# Reshaping an antibody's contacts with an eL8/eL30-type domain

The surface covered here belongs to a ribosomal protein eL8/eL30/eS12/Gadd45 domain-containing protein from Scleractinia, the stony corals. It combines several kinds of chemistry. L59, D60 and T61 end one helix, W89, E90 and C91 end another, and A92, I93 and P94 follow in a loop. Beside them lie the loop from N125 to V130 and a helix carrying E131, S134, L137, Q138, R141 and H142. A binder therefore meets greasy patches, acidic spots at D60, E90, D129 and E131, and a basic corner at R141 and H142.

Target sequence: MTQETIENETDEFCRENMGDMVHRLKIRWALQEVLNQAQINGHLVCGVHDAANELAVDLDTIGLCVLVENPRADAGIQVHCRLIEAYCWECAIPVIKVNNSCKLSEMTKHHMMLREPLHCVLVKNLSSDVESVSTLLQFARHSPAPLLKIT

The binder is an antibody Fv, numbered sequentially along each chain. Its heavy chain covered the region from D60 to A92 and reached R141 through CDR-H3, while its light chain covered D129 and the helix up to H142.

Starting design, the first baseline: VH: EVQLQQSGPGLVKPSQTLSLTCAISGDSISSLKYAWNWIRQSPSRGLEWLGRTYKRSSWKNDYAVSVKSRITINPDTSKNQFSLQLNSVTPEDTAVYYCARQPLSGYNLGLQNDFDVWGQGTMVTVSS VL: QAVVTQPASVSGSPGQSITISCTGTSSDISRYNFVSWYQQHPGKAPKLIIYENSYRASGISYRFSGSKSGNTASLTISGLQAEDEANYYCSSGGSSISFGGGTKVTVL

Folding the sequences together gives this model.
Amino acid sequence: MTQETIENETDEFCRENMGDMVHRLKIRWALQEVLNQAQINGHLVCGVHDAANELAVDLDTIGLCVLVENPRADAGIQVHCRLIEAYCWECAIPVIKVNNSCKLSEMTKHHMMLREPLHCVLVKNLSSDVESVSTLLQFARHSPAPLLKIT
Amino acid sequence: EVQLQQSGPGLVKPSQTLSLTCAISGDSISSLKYAWNWIRQSPSRGLEWLGRTYKRSSWKNDYAVSVKSRITINPDTSKNQFSLQLNSVTPEDTAVYYCARQPLSGYNLGLQNDFDVWGQGTMVTVSS
Amino acid sequence: QAVVTQPASVSGSPGQSITISCTGTSSDISRYNFVSWYQQHPGKAPKLIIYENSYRASGISYRFSGSKSGNTASLTISGLQAEDEANYYCSSGGSSISFGGGTKVTVL
């Protein structure tokens, strides 16, 4: 491989990675904004059991599901999360996955209660008039694995 | 491989009811992932969304304000079809009528305007 | 009440790039709403080519690209070909679905 070829491949790689990083930061800020507003308005459903119940009784108001992808979580938690994900897929509810339960608890202010890890959050009554909502829905629909790193 | 096949009469007299049917193959009308729409096209009005039907916890309908008093869209789950009925037609209802599938995204249907599968179209003339 | 407007016609020579605009009127909401683009050949149903401002529908050539900035969406056709001669419609979501008046593309 020539010096010129190596340099060209490196430049393209850096340009693509910077663009992707900026895009993912935009999505992360959109998630924080949506969760903040939902928390303020009382539109969050936190926890796998409460989420499963809400999906069964009030489906028409649910606009977004946020799940923690953690392969080391308790087997019961993993089963519930997989069932919630499958049900959301059947119902055309967008799903976004995050990699950090403690950070998700912070973003929803859930951590101030019992410090229990948060593995699932439903967001109800989303407004289409908010650019952050459009950004999240687009990410959920078009990413092959809609996983956000939140540190 | 989803296809929409339209049927219905192409000539309707003024003051009567326009009735069209759209048959769905390759998908279920009861799918929670899609809405089923009627759209028409005329030289004077261009493309005009008329309304839709879709299944959530129950069957839902949304209708355009311009036709809301005259329109009914009904699913027929046993035949995997949906219908359009437009009452009290006038010559201004003369158009090519299309059925179309629309992906859903949770509660916020207002963001979606991507009609990804269309029927072949039915020319409907309203004339004496 | 009409939400979006398009030019009546645009023309170009084979191999050129052309751009069709779709501009929201007065209020409004098209800034936050998704825009889709449709191609329609004579006697045929409209065909979805771009959705959610910039995503190509399945099977659509990379020569078609969409963008949106503020209150204006744009469809660009690069490497113009004879089969691109058609009418093109934008649509905007929001509280109601509306379509532009259409743009006739002529390939010279």

None of these binders was made or tested: the structures are models, and every effect on binding is a prediction.

## CDR-H3 and CDR-H1 beside W89 and A92

The opening candidate carried three heavy-chain substitutions in CDR-H3: L104I, G106R and N108D. Its predicted affinity was much lower, so the baseline stayed. In the baseline, heavy L104 touched target A92 lightly, heavy G106 shared a backbone-to-backbone hydrogen bond with A92, and the heavy N108 side chain hydrogen-bonded to the backbone of L126. The model could not place the altered binder reliably, so no new contacts can be read. Replacing a tiny glycine with a bulky, charged arginine may have crowded this close approach.

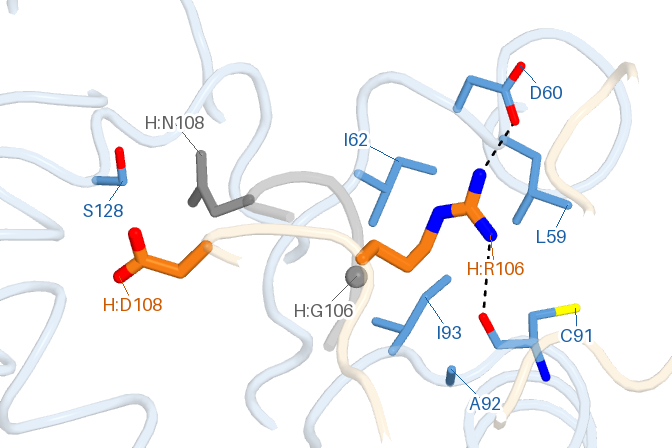
Heavy G106R and N108D near target residues C91, A92 and S128, with the old side chains in gray, the new ones in orange and the target's residues in blue. Throughout, dashed lines are the polar contacts of just the one model drawn; some don't hold up in repeat predictions, and the text doesn't count them.

The next candidate combined heavy K33M in CDR-H1 with light N33Y in CDR-L1 and light Y55Q in CDR-L2. It was predicted to impair binding severely, and the baseline was kept. Heavy K33 had lain against target W89 and E90, and light Y55 against Q138 and H142; light N33 had made no lasting contact. Again the modelled placement was too uncertain to interpret. One possible factor is that methionine removed a positive charge next to acidic E90.

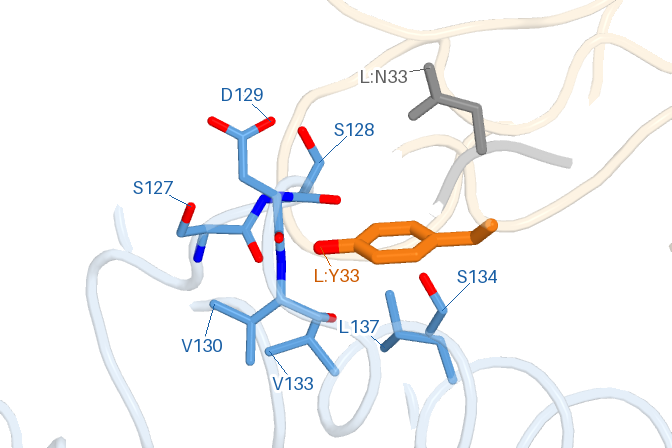
Light N33Y laid onto the earlier design's pose, near target residues D129, V130, S134 and L137.

Another candidate brought together heavy K33R in CDR-H1 with heavy L104V and Q112L in CDR-H3. Predicted affinity rose clearly, and this became the new baseline. Heavy R33 lay against target W89 and A92, and its side chain hydrogen-bonded to the backbone of W89. Heavy V104 made only light contact with A92 and R141. Heavy Q112 had hydrogen-bonded to R141, whereas L112 rested against it. Arginine's ability to keep the positive charge while adding a hydrogen bond may have helped, though the trial does not separate the three changes.

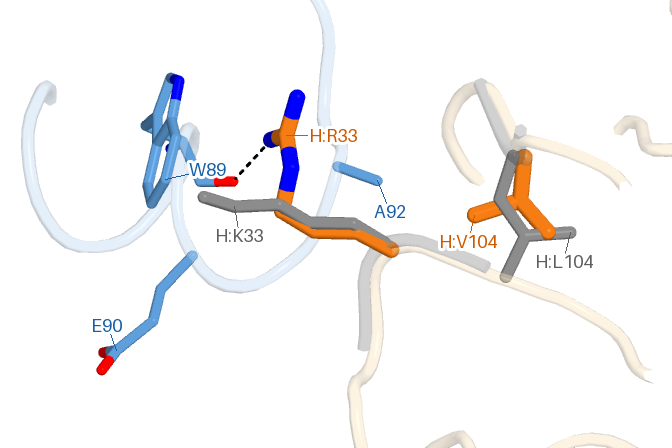
Heavy K33R and L104V near target residues W89, E90 and A92.

## CDR-L2, CDR-L1 and the D60 contact

Here heavy S57R in CDR-H2 was paired with light E52Y and Y55F in CDR-L2. Predicted affinity fell steeply, leaving the baseline in place. Heavy S57 had hydrogen-bonded to target D60 through both backbone and side chain; R57 hydrogen-bonded to target Y87 instead, while neighboring heavy R56 formed a salt bridge with D60. Light E52 had held R141 by a salt bridge and H142 by a hydrogen bond. Its replacement, Y52, lay against L137 and kept only a hydrogen bond to R141. Light F55 still covered Q138 but no longer H142. The loss of a negative charge opposite R141 is a likely contributor.

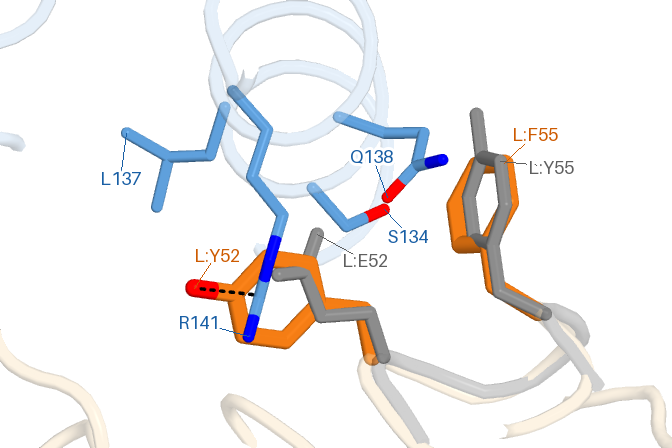
Light E52Y and Y55F near target residues L137, Q138 and R141, with the old binder laid onto the new pose.

The following candidate had heavy L32V in CDR-H1, heavy D114S in CDR-H3 and light Y32H in CDR-L1. It was predicted to bind far more weakly, and the baseline did not change. Heavy V32 still covered target C91. Heavy S114, however, made no lasting contact where D114 had formed a salt bridge with R141. Light Y32 had lain across D129, V130 and E131; H32 concentrated on E131, with a backbone hydrogen bond to S134. Heavy R56 also lost its hydrogen bond to the backbone of C91. Serine's lack of charge opposite R141 may explain part of the drop.

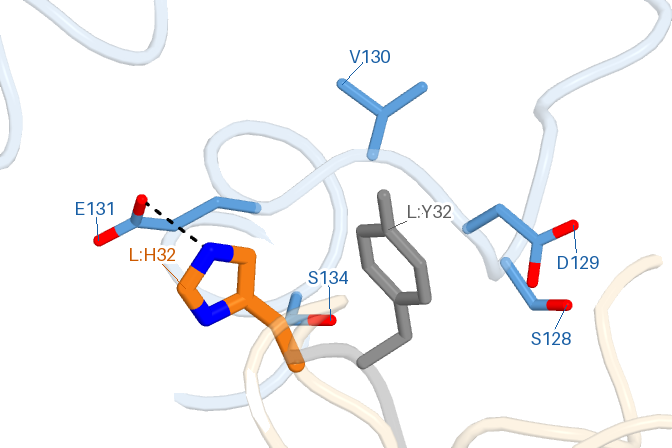
Light Y32H near target residues D129, V130, E131 and S134.

Heavy L32H, light Y32D and light Y55T were then tested together. The candidate's predicted affinity was far lower, so the baseline carried on. The positions involved had covered target C91 (heavy L32), the stretch from D129 to E131 (light Y32), and Q138 with H142 (light Y55). No dependable pose emerged for the altered binder. Light D32 would put a negative charge near acidic D129 and E131, so repulsion is a reasonable suspicion.

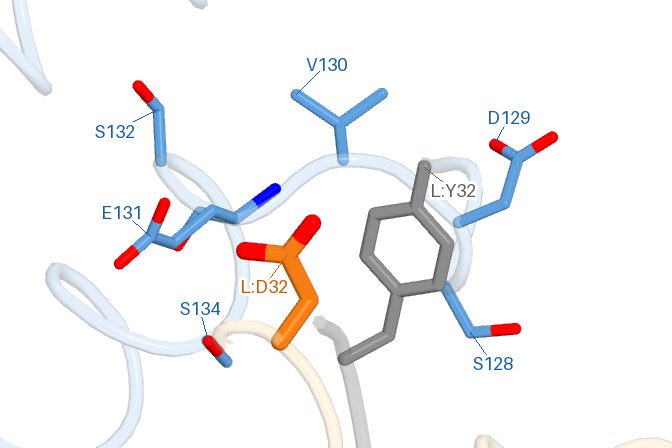
Light Y32D laid onto the earlier design's pose, near target residues D129, V130, E131 and S134.

## The basic corner at R141 and H142

The next candidate joined heavy S105T in CDR-H3 to light Y51R, a framework position beside CDR-L2. Binding was predicted to be clearly weaker, though not drastically so, and the baseline remained. Heavy T105 kept the same light touches as S105, on target A92, P94, L137 and R141. Light Y51 had lain against H142, but R51 sat near the like-charged R141. Light E52 lost its contacts with H142, while light Y32 gained a backbone hydrogen bond to S134. Repulsion between the two arginines may account for some of the loss.

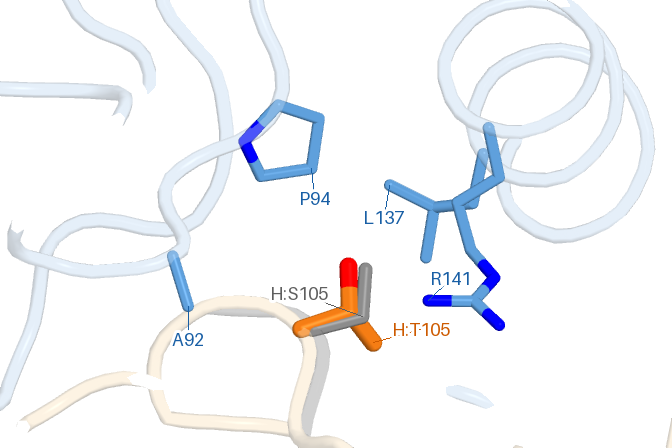
Heavy S105T near target residues A92, P94, L137 and R141.

Heavy S105R came with light Y55L. Predicted affinity dropped sharply, and the baseline was retained. Heavy R105 gained hydrogen bonds to the backbone of target L137 and A140, yet it also lay against R141, another positive charge. Light L55 moved from Q138 and H142 to R141. The whole pose shifted: heavy R33 left A92, heavy L112 left R141, and heavy D114 lost its salt bridge. Crowding like charges around R141 may have outweighed the new hydrogen bonds.

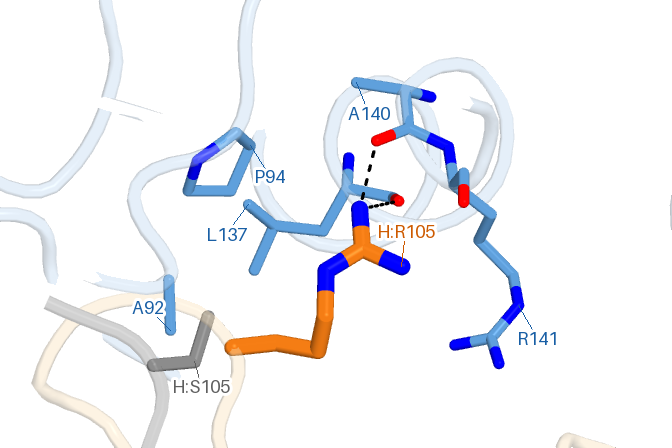
Heavy S105R near target residues L137, A140 and R141.

Two heavy-chain substitutions in CDR-H3, L111S and L112D, were combined with light R31H in CDR-L1. The result was a much lower predicted affinity, and the baseline held. Heavy L111 had covered target S128, S134 and L137, and heavy L112 had covered R141; neither replacement made a lasting contact. Light R31 had only brushed D129, and H31 did not hold on there either. Heavy S105 settled against R141, but heavy R33 lost A92 and light E52 lost its packing on R141. A small, polar serine probably could not replace the greasy cover of L111.

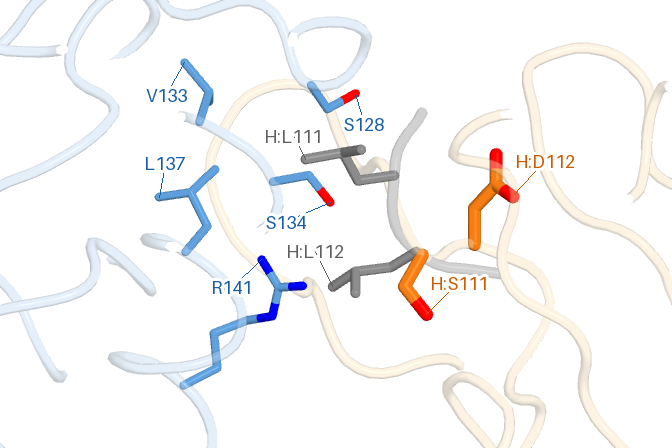
Heavy L111S and L112D near target residues S128, S134, L137 and R141.

Heavy S105L was next, together with light Y55S. Binding was predicted to be greatly impaired, so the baseline was unchanged. Heavy L105 did gain contact with target P94, L137 and R141. Light S55 hydrogen-bonded to H142 but gave up Q138, and light Y51 and E52 lost their contacts with H142. Light Y32 gained a backbone hydrogen bond to S134. Serine's much smaller surface in place of an aromatic ring may have weakened this corner.

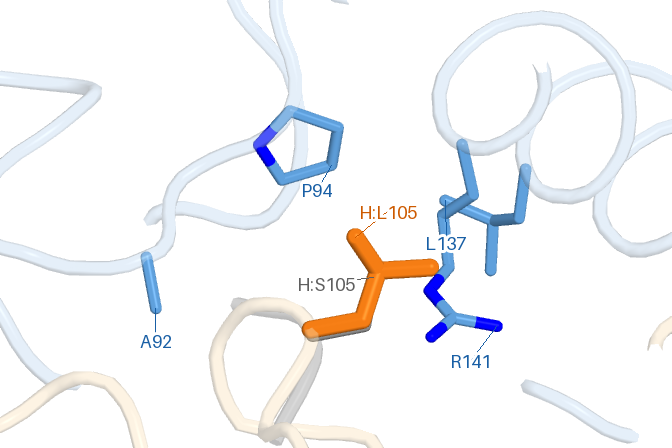
Heavy S105L near target residues A92, P94, L137 and R141.

## From D60 to the S128 loop, and back to C91

This candidate held heavy S57Y in CDR-H2, heavy L111H in CDR-H3 and light Y32M in CDR-L1. Its predicted affinity was far below the baseline, which stood. Heavy Y57 kept the backbone hydrogen bond to target D60 but lost the side-chain one. Heavy H111 still touched S128 but not S134 or L137, and light M32 made no lasting contact. Heavy R56 moved against D60 and light S30 against D129. Histidine's greater polarity may suit the site of L111 poorly.

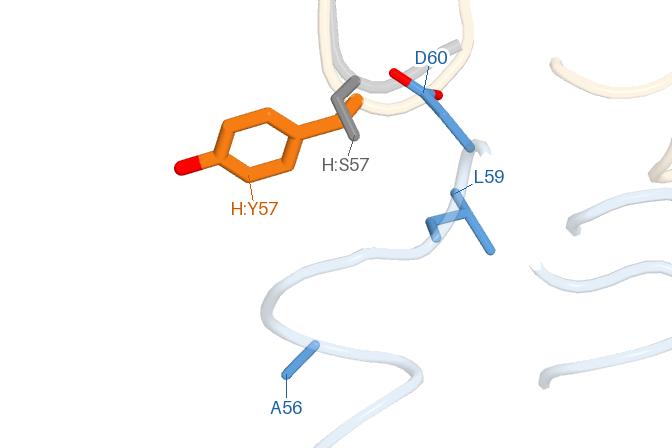
Heavy S57Y near target residues A56, L59 and D60.

Heavy R33F, heavy Y107F and light F34G formed the next combination. Predicted affinity was again much lower, and the baseline was kept. Heavy R33 had held W89, heavy Y107 in CDR-H3 had lightly touched the target from D60 to G63, and light F34 in CDR-L1 had covered S134 and Q138. The variant's pose was too unsure to show what replaced these contacts. Glycine has no side chain to cover S134 and Q138, which may have mattered.

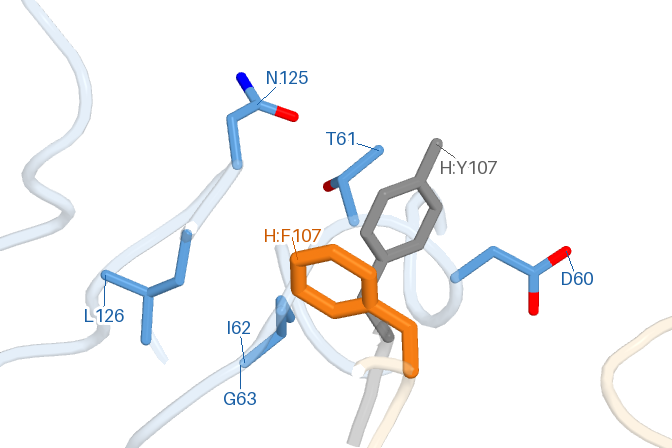
Heavy Y107F near target residues D60, T61, I62, G63 and L126.

The next candidate paired heavy L32M in CDR-H1 with heavy D114E in CDR-H3. It was predicted to improve binding clearly and became the new baseline. Heavy M32 covered target L59 as well as C91, while E114 preserved the salt bridge with R141. Heavy R33 lost its packing on A92 but kept its hold on W89. Methionine's longer, flexible, greasy side chain may have helped by reaching L59; the share due to E114 is unknown.

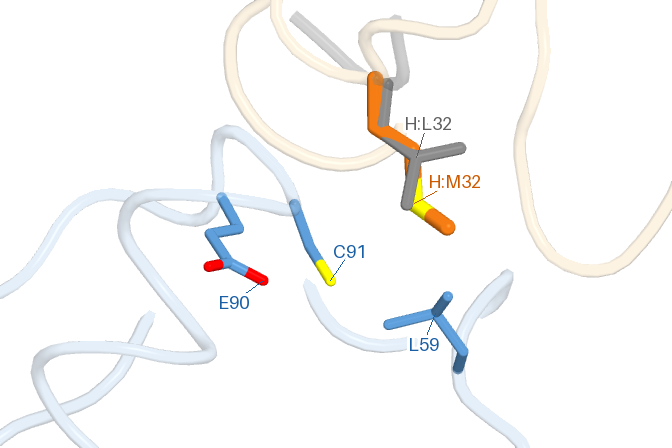
Heavy L32M near target residues L59, E90 and C91.

Heavy R33P in CDR-H1 and heavy R56W in CDR-H2 were then combined. Predicted affinity collapsed, and the baseline stayed as it was. Both arginine side chains had hydrogen-bonded to the target's backbone, R33 at W89 and R56 at C91. The model gave no trustworthy new arrangement. Neither proline nor tryptophan can replace an arginine's charge, a plausible source of the loss.

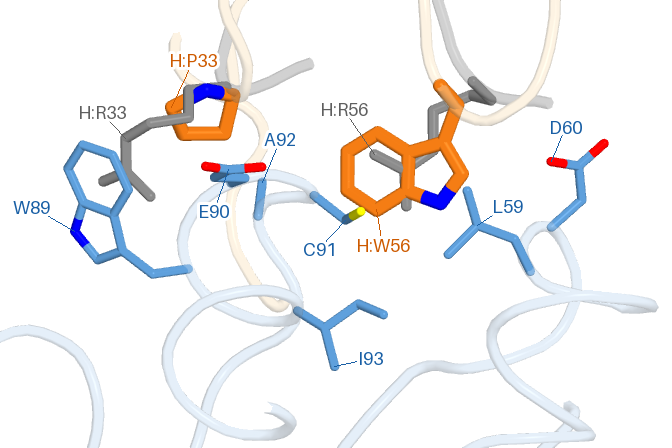
Heavy R33P and R56W laid onto the earlier design's pose, near target residues W89, E90, C91 and A92.

## The complete interface

The best design overall was the baseline carrying heavy L32M, K33R, L104V, Q112L and D114E. Its predicted affinity is far higher than that of the starting design.

Final design: VH: EVQLQQSGPGLVKPSQTLSLTCAISGDSISSMRYAWNWIRQSPSRGLEWLGRTYKRSSWKNDYAVSVKSRITINPDTSKNQFSLQLNSVTPEDTAVYYCARQPVSGYNLGLLNEFDVWGQGTMVTVSS VL: QAVVTQPASVSGSPGQSITISCTGTSSDISRYNFVSWYQQHPGKAPKLIIYENSYRASGISYRFSGSKSGNTASLTISGLQAEDEANYYCSSGGSSISFGGGTKVTVL

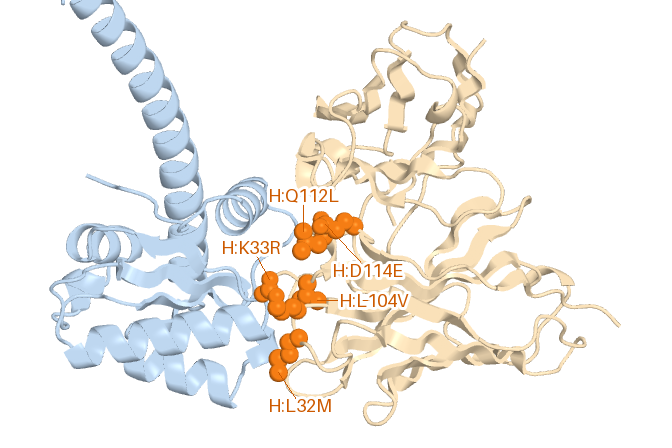
The whole final complex, with the target in pale blue, the binder in pale orange and the side chains that differ from the start as orange spheres.

## What this target wants from a binder

Most substitutions were tested in groups, so these lessons are what the predictions favor, not proven effects of single residues.

Near W89 and C91, they favor arginine at heavy 33 and a flexible, greasy side chain at heavy 32, where methionine was in the best design. Methionine, phenylalanine and proline at heavy 33 all appeared in candidates that fell. Arginine at heavy 56 and serine at heavy 57 are worth keeping for their hydrogen bonds to C91 and D60.

In CDR-H3, the predictions favor glycine at 106, leucine at 111 and an acid at 114 to pair with R141. Leucine at 112 belonged to an improved combination. Position 105 seems best left as serine: threonine, arginine and leucine all came with losses, though always beside a light-chain change.

On the light chain, tyrosine at 32, phenylalanine at 34 and tyrosine at 55 supply aromatic cover. Every replacement tried at 55, even phenylalanine, sat in a weaker candidate. Glutamate at 52 suits R141 and H142.

The main things to avoid are added positive charge near R141, added negative charge near D129 and E131, and small or polar replacements where leucine or an aromatic ring covers the target.